The target is a putative pterin-4-alpha-carbinolamine dehydratase, an enzyme family that helps recycle the pterin cofactor used by aromatic amino acid hydroxylases. The sequence may be one domain of the full protein.

Target sequence: MAALLNDAEIEERLGDLTGWTRQGNEIRKTFQLPSFPSAIAFVVNVAFLAEAAGHHPDIDIRWRKVTLSLSTHDAGGLTGKDFDLAAQIDEII

The binder is a nanobody, a single antibody domain that grips mostly through three loops, CDR1, CDR2 and CDR3, held on a framework.

Starting nanobody: QVQLQESGGGLVQAGGSLRLSCAASGSISGLLAMGWYRQAPGKQRELVAAINFDDSTIYANSVKGRFTISRDNAANTVYLQMNSLKPEDTAVYYCNVLRMEDGHRLTFYWGQGTQVTVSS

Residues are numbered sequentially along each chain, so the nanobody's numbers may differ from those of antibody schemes. Every structure here is a computed model, and every verdict on binding is a prediction drawn from such models, not a laboratory measurement.

The site lies on target helices and includes P37, S38, I40, A41, V44, N45, A47, F48, L49, E51, A52 and I92. Most of it is greasy; N45 adds a polar group and E51 a negative charge. In the starting model, target F48 is the hub: the nanobody's A33, Y37, L47, A50, L98 and F108 all press against it. From CDR2, F53 covers I40 and A41, I58 covers N45 and L49, N52 hydrogen-bonds to N45 and to the backbone of A41, and S56 hydrogen-bonds to N45. Each mutant below is compared with the parent, the best design up to that point.

Does the double swap F to Y at position 53 and S to D at position 56, both in CDR2, sacrifice predicted binding strength?

Yes, the model expects strength to be sacrificed. In the parent, F53 rests on target I40 and A41, while S56 hydrogen-bonds to N45. The mutant gives no trustworthy placement, so its new contacts can't be read. The swaps add a hydroxyl to a greasy contact and a negative charge beside N45; either might hurt, and the pair can't say which does. The parent stays.

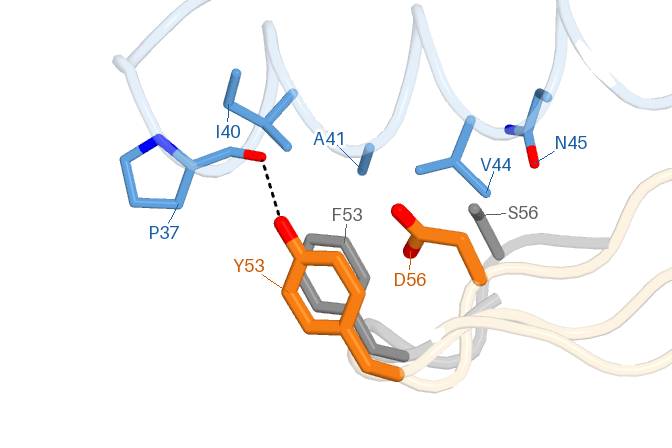
F to Y at position 53 and S to D at position 56, with target P37, I40, A41, V44 and N45; old side chains are gray, new ones orange and target residues blue. Only one of the repeated predictions is pictured each time, with dashes for its possible hydrogen bonds; the text counts only contacts that most of the models share.

Verdict on N to D at position 96, in CDR3?

Detrimental, by prediction. N96 only grazes target F48 in the parent, and with D96 the modeled complex loses its reliable pose. The two side chains are close in size, so the likely problem is the added negative charge near a greasy ring. The parent is unchanged.

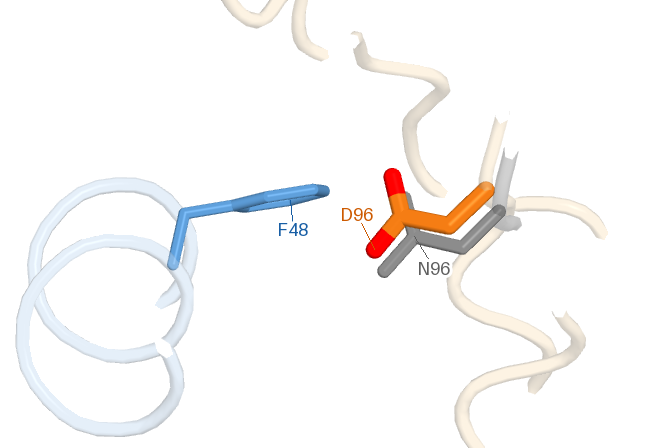
N to D at position 96, with target F48.

Does the variant with D to P at position 54 and I to K at position 58, both in CDR2, lose predicted affinity for the target?

Yes, the model has affinity being lost. D54 makes only slight contact with target A41, but I58 sits firmly against N45 and L49. No dependable pose comes back for the mutant. Putting a charged lysine where a greasy side chain sat is a plausible cause, though the proline arrives with it and can't be cleared. The parent holds.

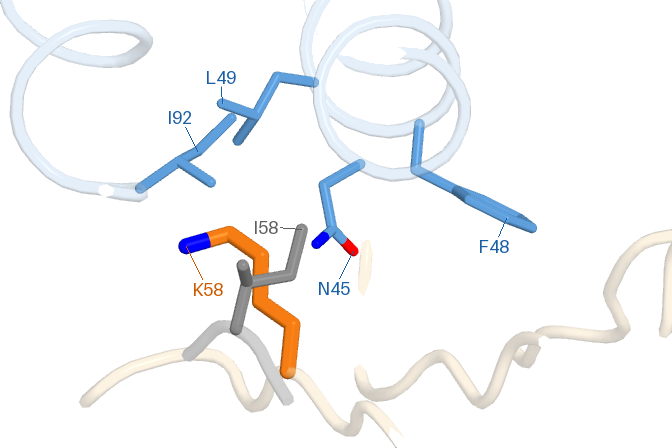
I to K at position 58, with target N45, F48, L49 and I92.

Is the M to R variant at position 34, in CDR1, a stronger predicted binder?

No, it is expected to bind about as well as the parent. M34 has little more than a brush with target F48, and R34 has the same. A position so lightly engaged probably has little say in binding, even when a positive charge arrives. The swap isn't carried forward.

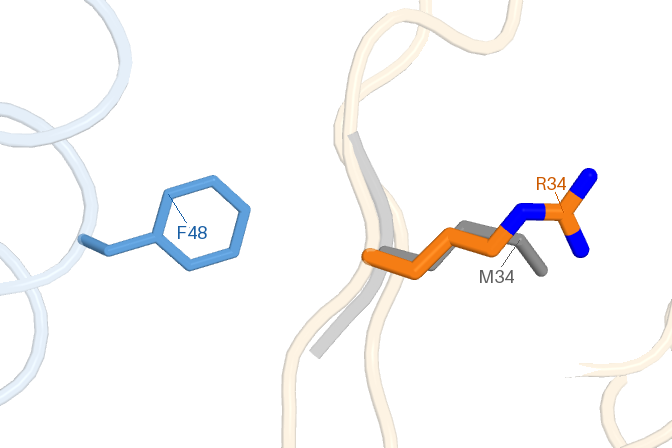
M to R at position 34, with target F48.

Is the A to L variant at position 33, in CDR1, a weaker or stronger predicted partner for the target?

Weaker, it appears from the model. A33 lies directly against target F48 in the parent, and the mutant has no pose that can be relied on. Leucine is just as greasy as alanine but bulkier, so crowding beside F48 is a reasonable inference. The parent remains.

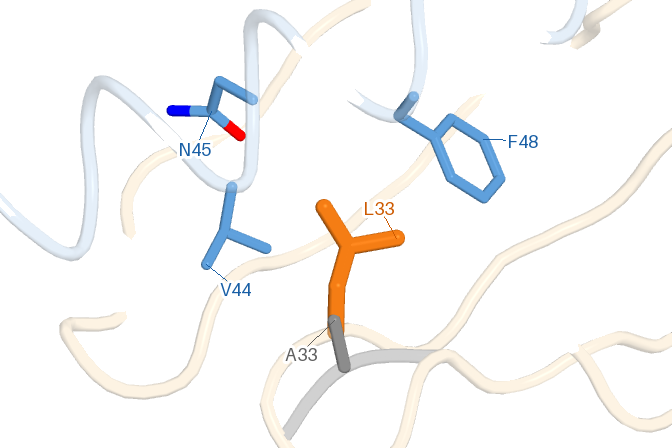
A to L at position 33, with target V44, N45 and F48.

Does the double swap I to M at position 58, in CDR2, and D to P at position 102, in CDR3, sacrifice predicted binding strength?

No, predicted strength improves, and both swaps pass into the new parent. M58 keeps its contact with target N45 and trades L49 for I92, while S56 loses its hydrogen bond to N45. Position 102 has no steady contact with the target before or after. Methionine's flexible chain may suit the greasy patch, but the proline could also contribute, so the credit stays shared.

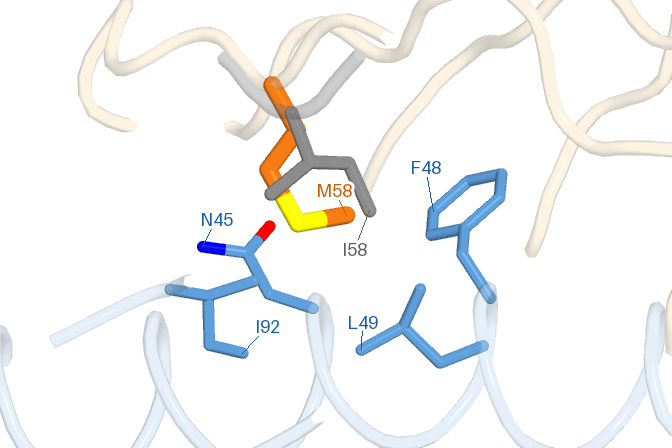
I to M at position 58, with target N45, F48, L49 and I92.

Verdict on S to E at position 56, in CDR2?

Strongly detrimental, by prediction. In this parent S56 merely touches target N45, having already lost its hydrogen bond. With E56 the model can't settle on a credible pose. Glutamate is larger and negatively charged, and one or both traits probably fit badly here. The parent stands.

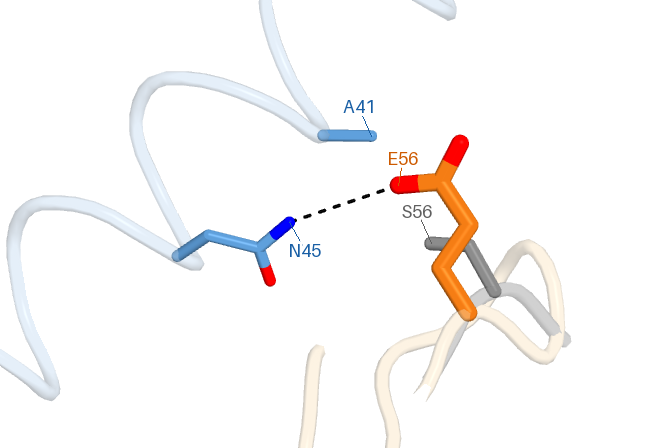
S to E at position 56, with target A41 and N45.

Does the D to L variant at position 54, in CDR2, lose predicted affinity for the target?

No, affinity is preserved in the model, at about the parent's level. D54 scarcely meets target A41, whereas L54 presses on both P37 and A41. The neighboring N52 pays for it, losing its hydrogen bond to the backbone of A41 and its packing against A41 and V44. Greasy contact gained and N52's contacts lost may roughly cancel. The parent keeps its aspartate.

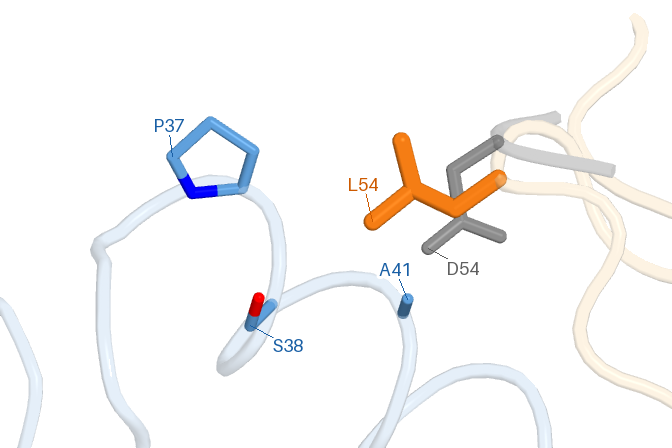
D to L at position 54, with target P37, S38 and A41.

Is the F to N variant at position 53, in CDR2, a stronger predicted binder?

No, it's a much weaker binder by prediction. F53 covers target I40 and A41 in the parent; N53 leaves the model without a clear pose. A small polar side chain probably can't replace a large aromatic one over such greasy residues. The parent is kept.

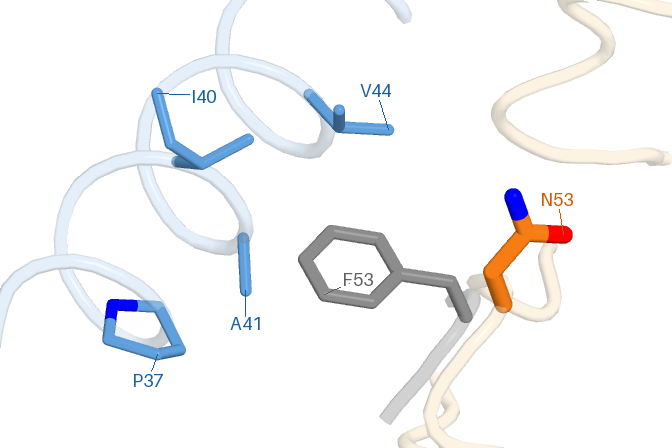
F to N at position 53, with target P37, I40, A41 and V44.

Is the variant with A to H at position 33, in CDR1, and N to M at position 96, in CDR3, a weaker or stronger predicted partner for the target?

Much weaker, it appears from the model. In the parent A33 packs on target F48 and N96 just skims it; the mutant's placement is too uncertain to read. Both new side chains are bulkier, so crowding around F48 is a fair suspicion, but the two effects can't be separated. The parent survives.

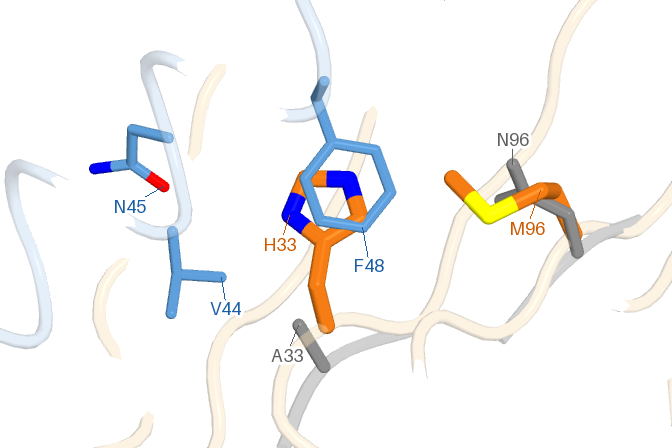
A to H at position 33 and N to M at position 96, laid onto the earlier design's pose, with target V44, N45 and F48.

Does the A to G swap at position 33, in CDR1, sacrifice predicted binding strength?

No, predicted strength improves by a large margin, and G33 joins the parent. Glycine itself does less: A33 packed on target F48, while G33 only skirts it. Meanwhile F53, over in CDR2, adds V44 to its contacts with I40 and A41. Removing bulk may let the nanobody settle more closely, which fits the poor result for leucine here.

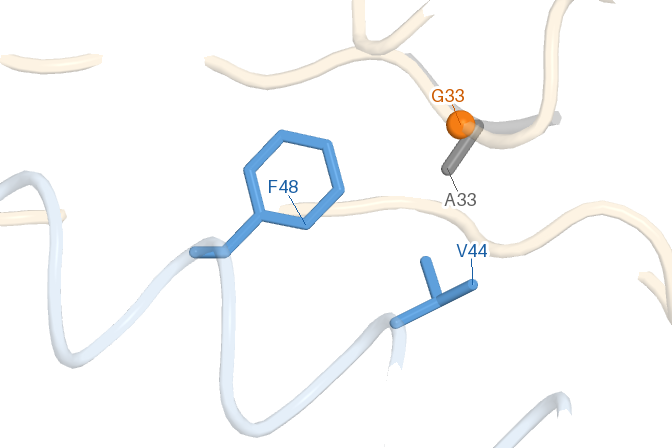
A to G at position 33, with target V44 and F48.

Verdict on S to E at position 56, now tried in the G33 parent?

Detrimental, by prediction. This time the pose is readable: S56 lightly touches target N45, and E56 lightly touches both N45 and A41. N52, however, stops packing on A41. The glutamate's charge meets no positively charged partner among these contacts, which may be why it doesn't pay its way. Serine stays.

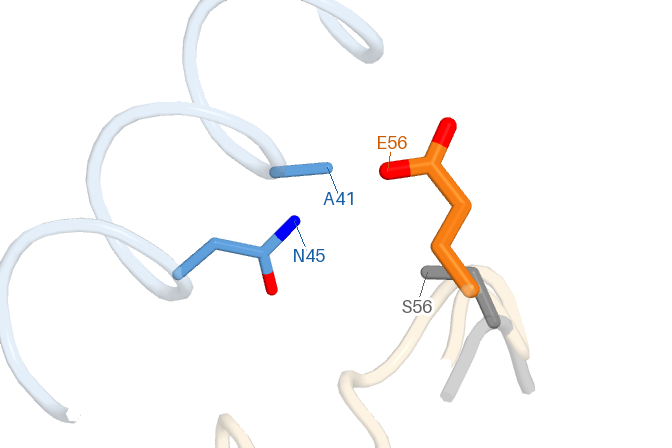
S to E at position 56, with target A41 and N45.

Does the M to L variant at position 58, in CDR2, lose predicted affinity for the target?

Yes, the model has affinity being lost. M58 packs on target N45 and I92; L58 holds N45 but exchanges I92 for L49. Both side chains are greasy, so that trait alone isn't enough. Methionine's unbranched, flexible chain may simply suit this spot better. The parent keeps it.

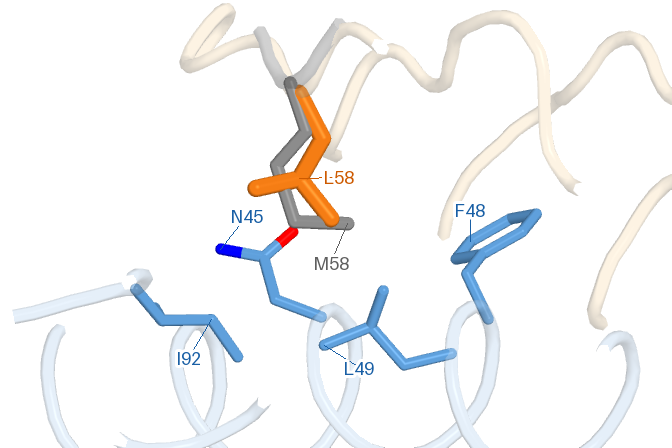
M to L at position 58, with target N45, F48, L49 and I92.

Is the F to S variant at position 53, in CDR2, a stronger predicted binder?

No, it's a much weaker binder by prediction. F53 packs on target I40, A41 and V44, and S53 has no steady contact at all. N52 also lets go of A41 and V44. Serine is likely too small and too polar to cover this greasy patch, much like asparagine before it. The parent stands.

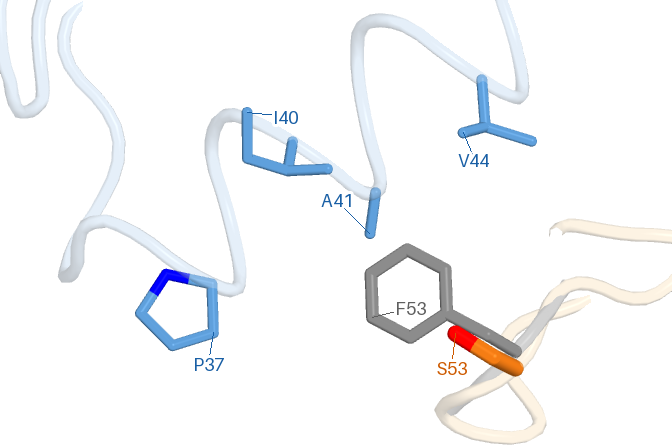
F to S at position 53, with target P37, I40, A41 and V44.

Is the D to G variant at position 54, in CDR2, a weaker or stronger predicted partner for the target?

Much weaker, it appears from the model. D54 hardly contacts target A41, and G54 has no steady contact; in CDR3, L98 also loses V44. Those losses look small for so large a drop. Glycine makes a chain more flexible, and a looser loop may be part of the answer. Aspartate stays.

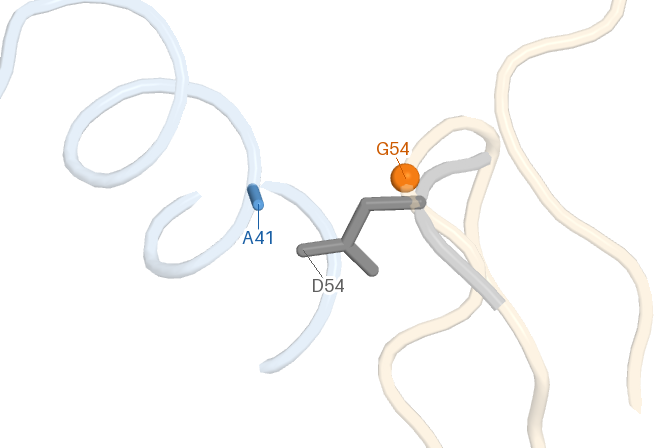
D to G at position 54, with target A41.

Does the M to I swap at position 58, in CDR2, sacrifice predicted binding strength?

Yes, a great deal of strength is sacrificed, by prediction. Yet I58 touches target N45, L49 and I92, one more residue than M58 does. S56 regains a hydrogen bond to N45, and N61 forms one to E91; only L98's packing on V44 disappears. The contacts don't explain this result. It does show methionine being favored over isoleucine with P102 held fixed. The parent is unchanged.

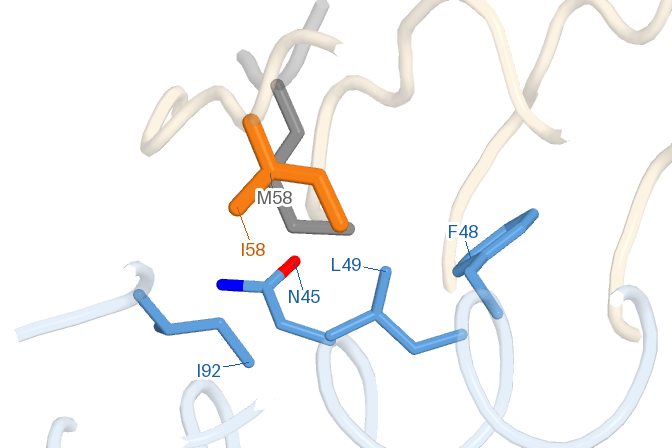
M to I at position 58, with target N45, F48, L49 and I92.

Verdict on D to L at position 54, now tried in the G33 parent?

Beneficial, by prediction, and L54 is carried forward. Where D54 barely met target A41, L54 packs on it, though N52 gives up its own packing there. The same swap was neutral when position 33 held alanine, so its value seems to depend on its surroundings. A greasy side chain facing A41 is a sensible match.

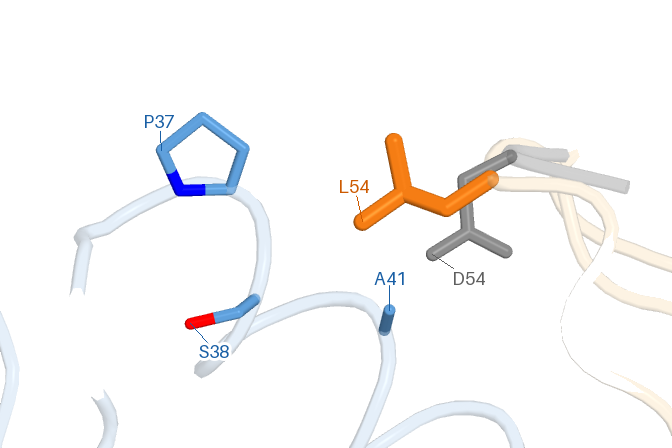
D to L at position 54, with target P37, S38 and A41.

Which design is the overall best? The one now in hand, with G33, L54, M58 and P102, predicted to be far stronger than the start.

Final nanobody: QVQLQESGGGLVQAGGSLRLSCAASGSISGLLGMGWYRQAPGKQRELVAAINFLDSTMYANSVKGRFTISRDNAANTVYLQMNSLKPEDTAVYYCNVLRMEPGHRLTFYWGQGTQVTVSS

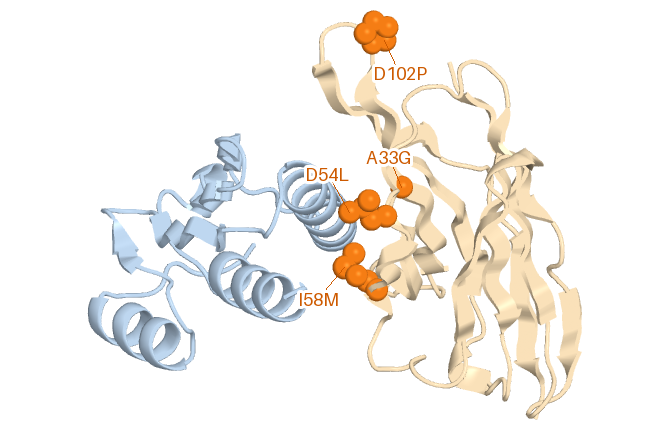
The whole final complex, with the target pale blue, the binder pale orange and the side chains that differ from the start shown as orange spheres.

What, then, does this target want from a binder? The predictions favor a greasy surface built around target F48, which in the final model meets the nanobody's Y37, L47, A50, L98 and F108. These five were never varied, so their importance is inferred from contacts alone.

At position 53 they favor phenylalanine over I40, A41 and V44: asparagine and serine both fare far worse, while tyrosine was seen only alongside another swap. At 33 they favor the least bulk, with glycine ahead of alanine and leucine behind; histidine's poor showing is shared with a second swap. At 58 they favor methionine over leucine and isoleucine, and lysine looks unpromising, though it was never tested alone. At 54, leucine helps once glycine is at 33, glycine does badly, and proline remains unresolved.

At 56 they favor small, uncharged serine; glutamate loses in two parents, and aspartate failed only in company. At 96, asparagine is favored over aspartate, while 34 tolerates arginine. Whether proline at 102 helps is unknown. Above all, the predictions advise against polar replacements at 53, bulk at 33 and negative charge at 56 or 96, and they warn that counting contacts doesn't always foretell the result.